The target is the RNA polymerase-binding transcription factor DksA, from Pseudomonadota.

Target sequence: MSEPITLPEGYQPSEEETYMNDYQLEFFRRRLLAWKNELQQEENHASELLQENDWRQADDVDRASLESDTTLELRTTERYHKLIKKIDEALERIQDGSFGYCDETGEEIGLKRLLARPIATLSIEAKERQERLEKQHRKS

Starting binder sequence: QPSPEFLEQAREILERVEEARRLAERGDDEEARRLLKLLFDGPDDARLHMRVAERALEREEEEERQ

This is the structural model for those sequences.
Amino acid sequence: MSEPITLPEGYQPSEEETYMNDYQLEFFRRRLLAWKNELQQEENHASELLQENDWRQADDVDRASLESDTTLELRTTERYHKLIKKIDEALERIQDGSFGYCDETGEEIGLKRLLARPIATLSIEAKERQERLEKQHRKS
Amino acid sequence: QPSPEFLEQAREILERVEEARRLAERGDDEEARRLLKLLFDGPDDARLHMRVAERALEREEEEERQ
């Protein structure tokens, strides 16, 4: 039975080591899994509120309030699903060796950005260029 | 119970947002915007991240009061 990579206690990715080595990849895998688990708990909580509100409905006044709360929770649940999907995609990138490299240019995304947002697929420079082009298109 | 790994992530997110706020207060708006772009893909994404992070830290604080 193969064992997962053991990280030294207190390990943090640094610029002093090879970019996206096995330790860095395992560090990000653990962060992504912990984040996914927390999002799944939040999604389950939102789903329970939707179910509780449905069975608690007793009169028309409560129904109007319930419909408003239900709409808000559905939007929140959709956002959790989207984020969980992005996390799963990042985990796939770790597995296939593409994690940490910009989808657009192949350049390193960088530890600073990935520590802040491990689901990022573009460097901050590529993201800013994309936003400028979108603004120019909209104005045109 | 939030994991220690996620609690660390949650603290980092909140600290970076506070750093961005301090930058904006000093007039370094462009650097504040760049820091927030590192963290979030827009305001809806930021709200969701902050909500999850804050709830995890609130649960930890409740445990410490015990």

Every structure here is computed, and every verdict on binding comes from a prediction of the interface, not from a measurement.

Problem. Leu38, in the binder's second helix, rests against the target's Lys112 and Arg113. What does the mutation L38M do?

Solution. The variant ranks higher and becomes the parent, the design on which further mutations are made. Met38 keeps both contacts, reaches the target's Ile124 and hydrogen-bonds to Arg113 through its backbone. A longer, unbranched side chain probably settles more easily among these residues.

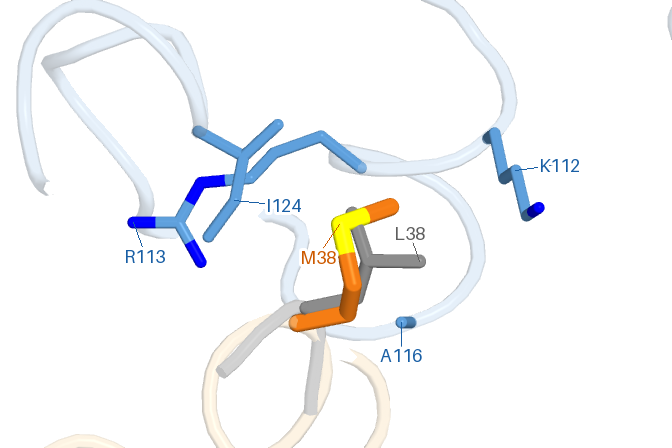
L38M beside the target's Lys112, Arg113, Ala116 and Ile124, with the old side chain gray, the new one orange and target residues blue. Dashes in these pictures mark polar contacts in a single prediction; the text goes by what most predictions agree on, which may be fewer bonds.

Problem. Asp41, in a binder loop, forms a salt bridge with the target's Lys127. How does D41P fare?

Solution. It ranks far lower, with no reliable binding pose, and is dropped. Proline removes the charge and restricts the backbone, and either effect could be responsible.

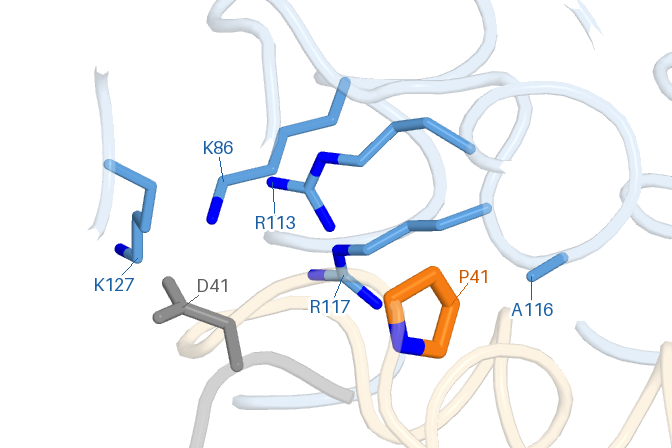
D41P overlaid on the parent's pose, near the target's Arg117 and Lys127.

Problem. Arg51, in the binder's third helix, pairs with the target's Glu73. What follows from R51Y?

Solution. The ranking hardly moves, and the parent stays. Tyr51 only grazes the target's Glu42 and Tyr80, while binder Lys37 gains contact with the target's Ile124 and Glu131. The original salt bridge seems dispensable.

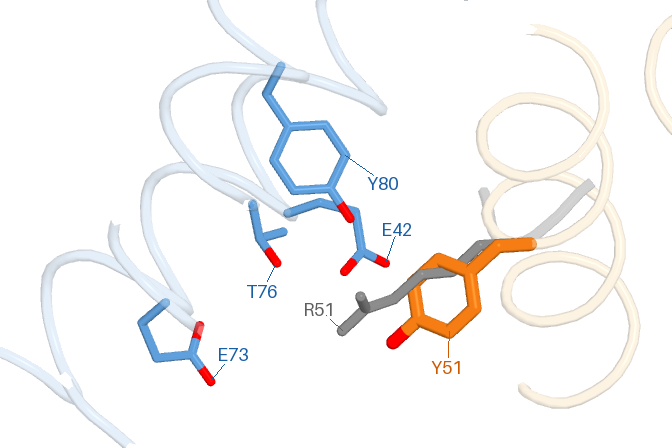
R51Y with the target's Glu42, Glu73, Thr76 and Tyr80.

Problem. Phe6, in the binder's first helix, lies against the target's Ala34, Trp35 and Glu38, while binder Met38 touches Lys112, Arg113 and Ile124. What happens with F6L and M38Y together?

Solution. The pair is expected to hurt badly and is discarded. No convincing complex emerges. Leucine may cover too little surface, or tyrosine may be too bulky, but this variant cannot separate the two.

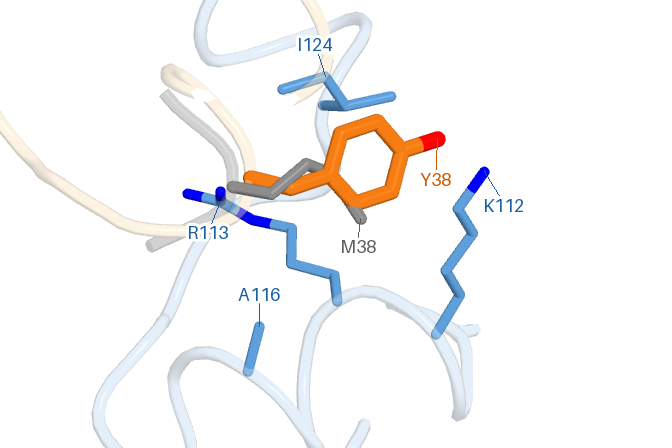
M38Y among the target's Lys112, Arg113, Ala116 and Ile124.

Problem. Binder Leu39, in the second helix, touches the target's Ala116, and its backbone hydrogen-bonds to Arg117. What is the effect of L39I?

Solution. The variant ranks far below the parent and has no dependable pose, so leucine stays. Isoleucine is the same size but branches next to the backbone, which may disturb the helix or that hydrogen bond.

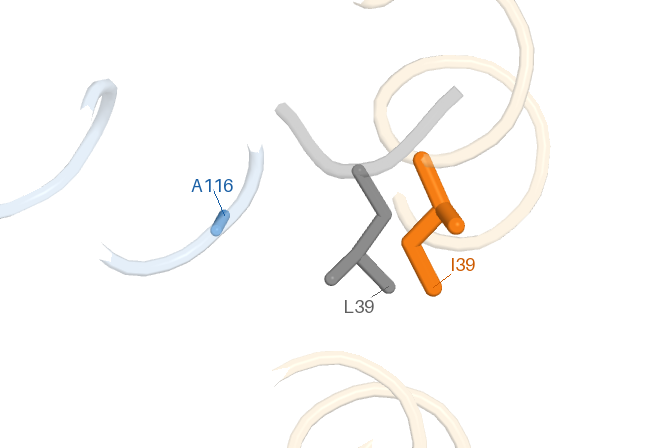
L39I overlaid on the parent's pose, beside the target's Ala116.

Problem. Glu8, in the binder's first helix, hydrogen-bonds to the target's Gln12. How does the charge reversal E8K turn out?

Solution. It ranks level with the parent and is not kept. Lys8 still bonds to Gln12 but sits near the target's like-charged Arg31. Binder Glu5 gains a salt bridge to that arginine, perhaps offsetting the repulsion.

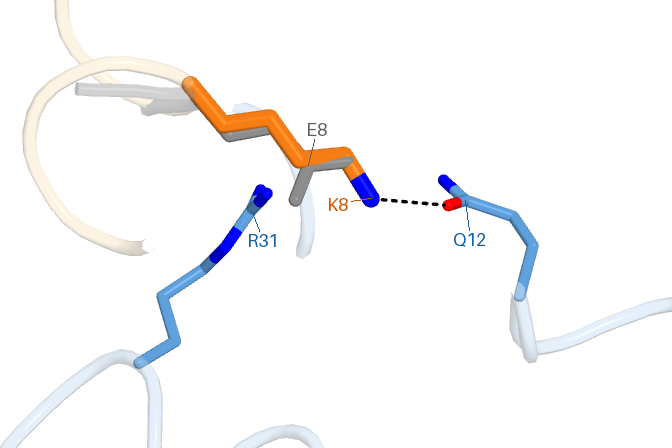
E8K with the target's Gln12 and Arg31.

Problem. Asp44, in the binder's third helix, leans on the target's Arg79 and forms a salt bridge with it. What does D44W bring?

Solution. A much lower ranking rules it out, and the binder can no longer be placed with confidence. Tryptophan cannot keep the charge pair, and its large ring may not fit.

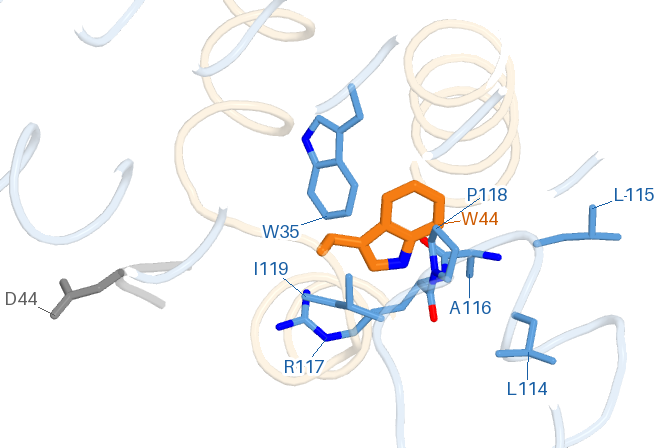
D44W overlaid on the parent's pose, with the target's Trp35 and the stretch from Leu114 to Ile119.

Problem. Binder Phe6 contacts the target's Ala34, Trp35 and Glu38. What does F6Y do?

Solution. This mutation is expected to help, and it joins the parent. Tyr6 touches the same three residues, so the contacts do not explain the gain. A ring bearing a hydroxyl may suit a patch that is partly nonpolar and partly charged.

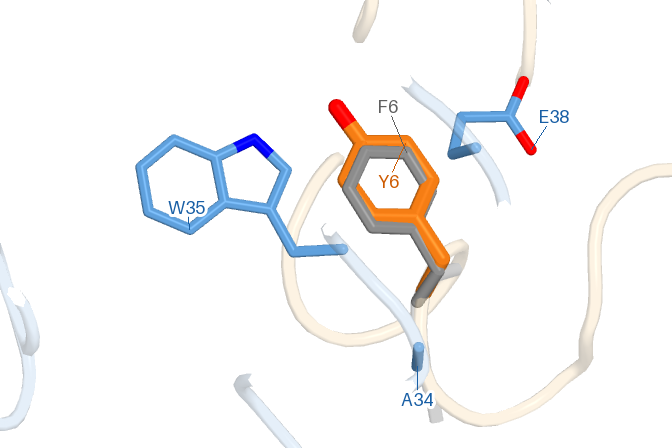
F6Y against the target's Ala34, Trp35 and Glu38.

Problem. Gln9, in the binder's first helix, lies against the target's Arg31 and hydrogen-bonds to its backbone. Ala32, in the second helix, has no lasting target contact. How do Q9L and A32S fare together?

Solution. The variant ranks higher, and both mutations are carried forward. Leu9 touches the target's Arg31, Trp35 and Ala116, while Ser32 makes no steady contact. Along the first helix, Glu8 gains a salt bridge to the target's Arg31, Glu12 meets Leu115, and Arg16 bonds to the backbone of Lys112. Binder Leu39 loses touch with Ala116. Nonpolar packing by Leu9 is a plausible cause, though neither mutation is tested alone.

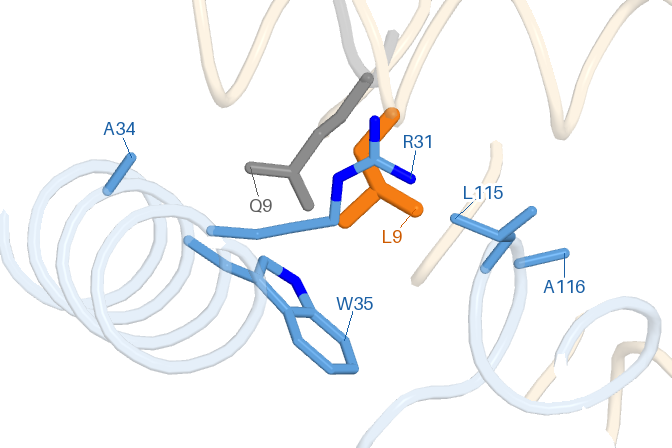
Q9L with the target's Arg31, Ala34, Trp35, Leu115 and Ala116.

Problem. Glu15, in the binder's first helix, has no regular partner on the target. What comes of E15A?

Solution. The ranking is essentially unchanged, and the parent stands. Ala15 also stays clear of the target, and alanine suits a helix, so probably little is disturbed.

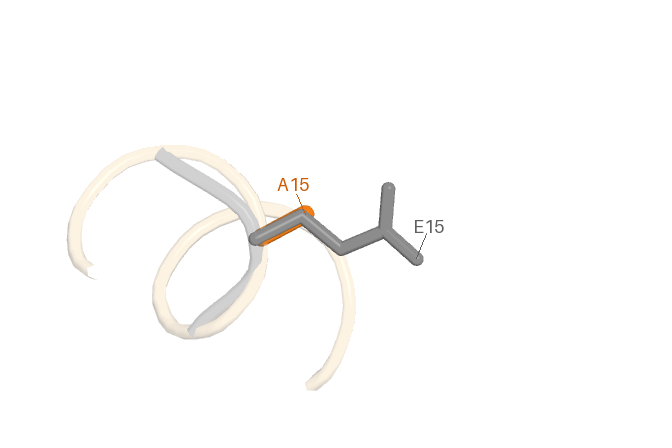
E15A, with no target residue close enough to be drawn.

Problem. Binder Leu9 sits against the target's Arg31, Trp35 and Ala116. Where does L9W rank?

Solution. It ranks lower and is set aside. Trp9 keeps Arg31 and Trp35, trades Ala116 for Pro118 and hydrogen-bonds to the backbone of Leu115. Binder Leu39 regains Ala116, but Glu8, Glu12 and Arg16 lose their recently gained contacts. The larger ring may shift the first helix.

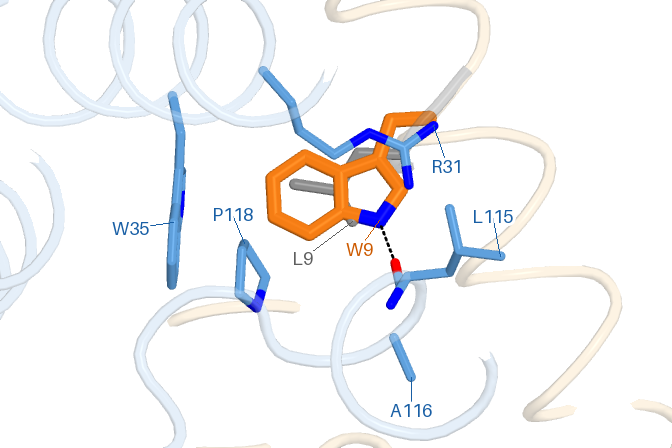
L9W with the target's Arg31, Trp35, Leu115, Ala116 and Pro118.

Problem. Binder Met38 lies on the target's Lys112, Arg113 and Ile124, with a backbone hydrogen bond to Arg113. What does the reversion M38L do in the present parent?

Solution. It is expected to hurt, so methionine remains. Leu38 keeps the hydrogen bond and touches Arg113 and Ile124, but misses Lys112, and binder Glu12 loses the target's Leu115. In both backgrounds, methionine seems better able to span all three residues.

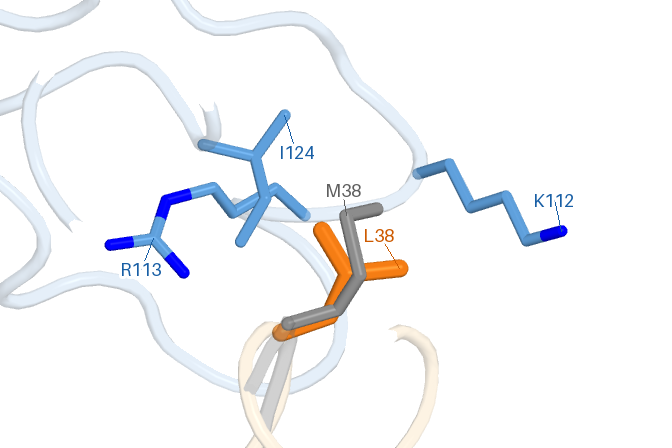
M38L beside the target's Lys112, Arg113 and Ile124.

Problem. Leu36, in the binder's second helix, makes no stable target contact, and binder Asp41 pairs with the target's Lys127. What is the result of L36Q with D41P?

Solution. The variant falls far down the ranking, lacks a credible pose and is dropped. D41P did the same to an earlier parent, so it could account for this. The effect of L36Q remains unknown.

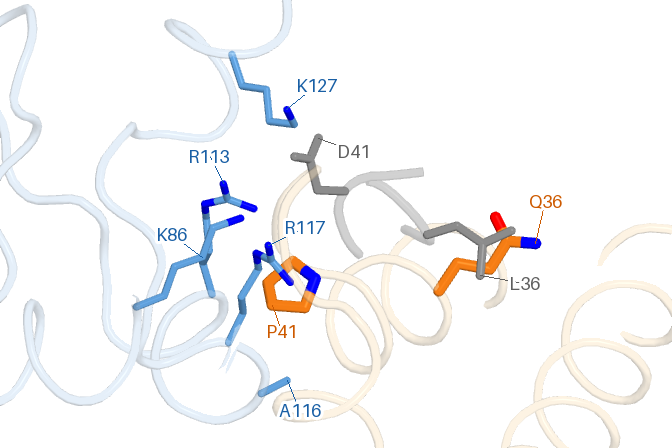
D41P and L36Q overlaid on the parent's pose, with the target's Lys86, Arg113, Ala116, Arg117 and Lys127.

Problem. The parent retains the salt bridge from its Asp41 to the target's Lys127. How does D41P alone fare in this background?

Solution. Again it ranks far lower, with no trustworthy pose, and is rejected. Proline is enough to cause the drop without L36Q, although lost charge and altered loop shape both remain possible reasons.

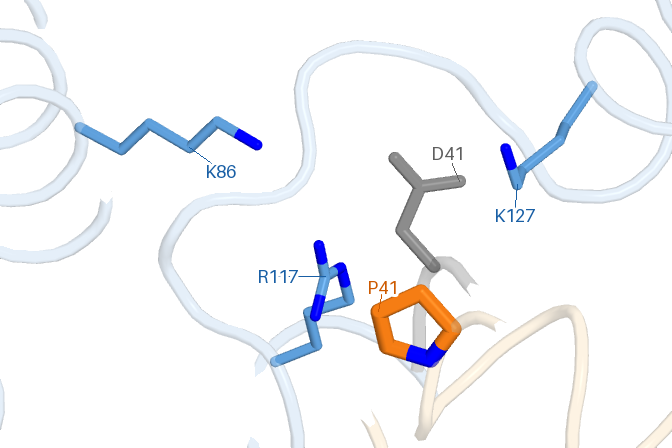
D41P overlaid on the parent's pose, near the target's Lys86, Arg117 and Lys127.

Problem. Ala46, in the binder's third helix, has no persistent contact with the target. What does A46M change?

Solution. It is expected to hurt greatly, and alanine stays. No well-defined complex is predicted, and the contacts offer no explanation. The longer side chain might crowd the binder's own helices and alter the surface they present.

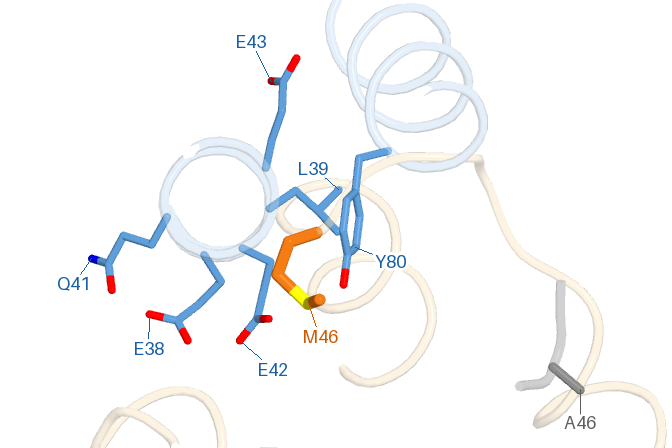
A46M overlaid on the parent's pose, with the target's Glu38, Leu39, Glu42 and Tyr80.

Problem. Binder Leu9 bridges the target's Arg31, Trp35 and Ala116. How does its isomer compare in L9I?

Solution. The variant ranks much lower and is not adopted. Ile9 touches only Arg31, and binder Glu8, Glu12 and Arg16 lose the same contacts as with tryptophan. Gains elsewhere, including binder Leu39 on the target's Ala116 and binder His49 on Leu83, do not compensate. Leucine's branch lies farther from the backbone, which probably gives it the reach this site needs.

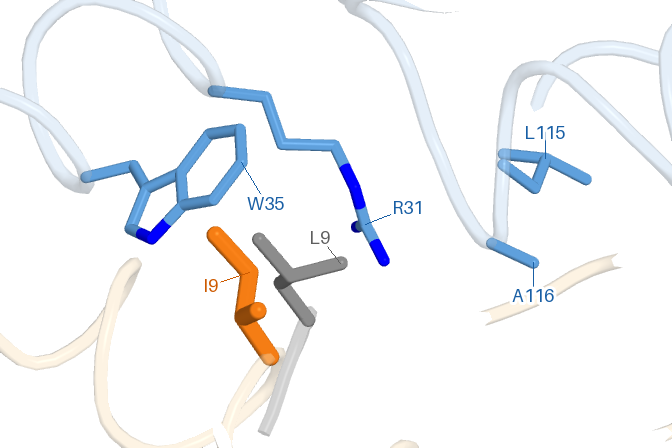
L9I with the target's Arg31, Trp35, Leu115 and Ala116.

Problem. Lys37, in the binder's second helix, forms a salt bridge with the target's Glu131 and a backbone hydrogen bond to Arg113. What happens with K37S?

Solution. The variant ranks about the same, leaving the parent in place. Ser37 loses Glu131, keeps the bond to Arg113 and hydrogen-bonds to the target's Lys127, as does the backbone of binder Phe40. These bonds may make up for the salt bridge.

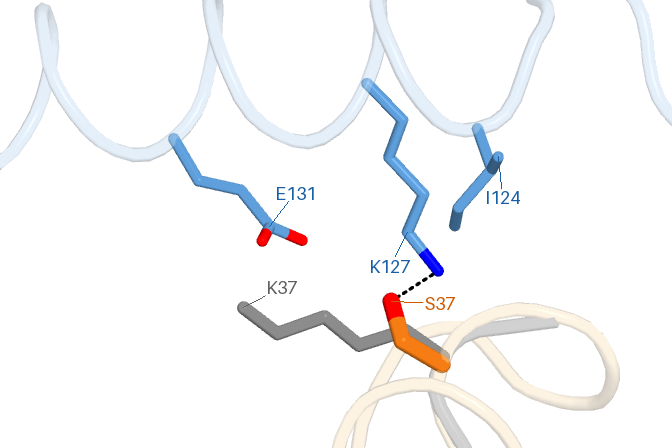
K37S with the target's Ile124, Lys127 and Glu131.

Problem. Binder Glu8 now forms a salt bridge with the target's Arg31. What is the effect of E8S?

Solution. No real difference in rank appears, so glutamate is retained. Ser8 hydrogen-bonds to Arg31 instead. Together with E8K, this suggests that charge matters little at this position.

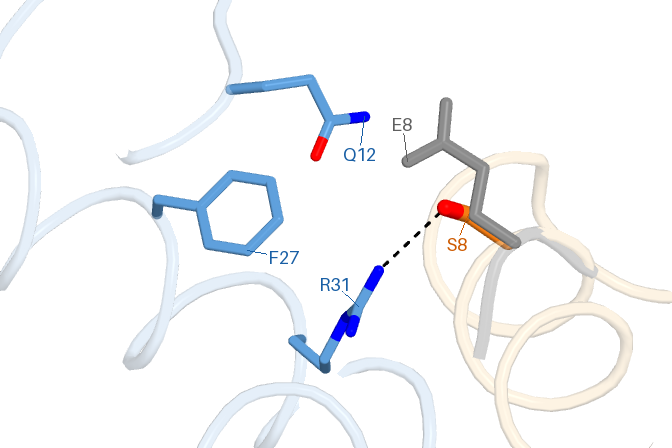
E8S with the target's Gln12, Phe27 and Arg31.

The best design carries F6Y, Q9L, A32S and L38M. It ranks far higher than the starting binder, and its interface is predicted with confidence.

Final binder sequence: QPSPEYLELAREILERVEEARRLAERGDDEESRRLLKMLFDGPDDARLHMRVAERALEREEEEERQ

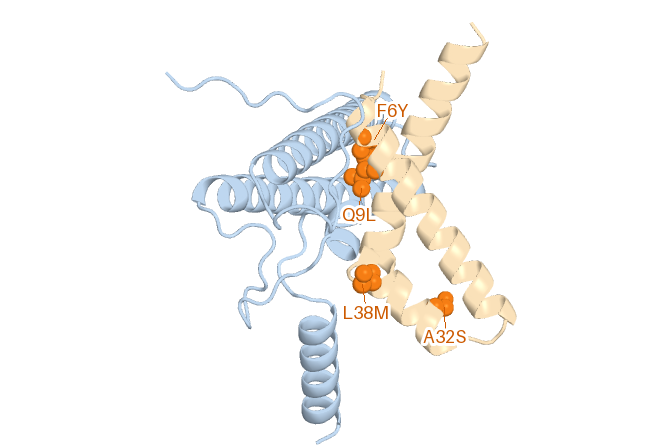
The whole final complex, with the target pale blue, the binder pale orange and the side chains that differ from the start as orange spheres.

The predictions favor a binder with closely fitted side chains around the target's Trp35 and its Lys112 to Arg117 stretch. That means tyrosine at binder position 6 against Ala34, Trp35 and Glu38, leucine at 9 between Arg31, Trp35 and Ala116, flexible methionine at 38 across Lys112, Arg113 and Ile124, and leucine at 39 with its backbone bonded to Arg117.

They also favor keeping the binder's Asp41 opposite the target's Lys127 and its Asp44 opposite Arg79, though only drastic replacements are tried. The third helix adds contacts that no variant tests directly: Leu48, His49 and Val52 pack against the target, Asp45 pairs with its Arg117, and Arg55 and Arg59 pair with its Glu42 and Glu38. Binder positions 8, 15, 37 and 51 tolerate the changes tried, so not every modelled salt bridge is needed.

The predictions argue against isoleucine at binder positions 9 and 39, tryptophan at 9 and 44, proline at 41, methionine in place of the small Ala46, and F6L combined with M38Y.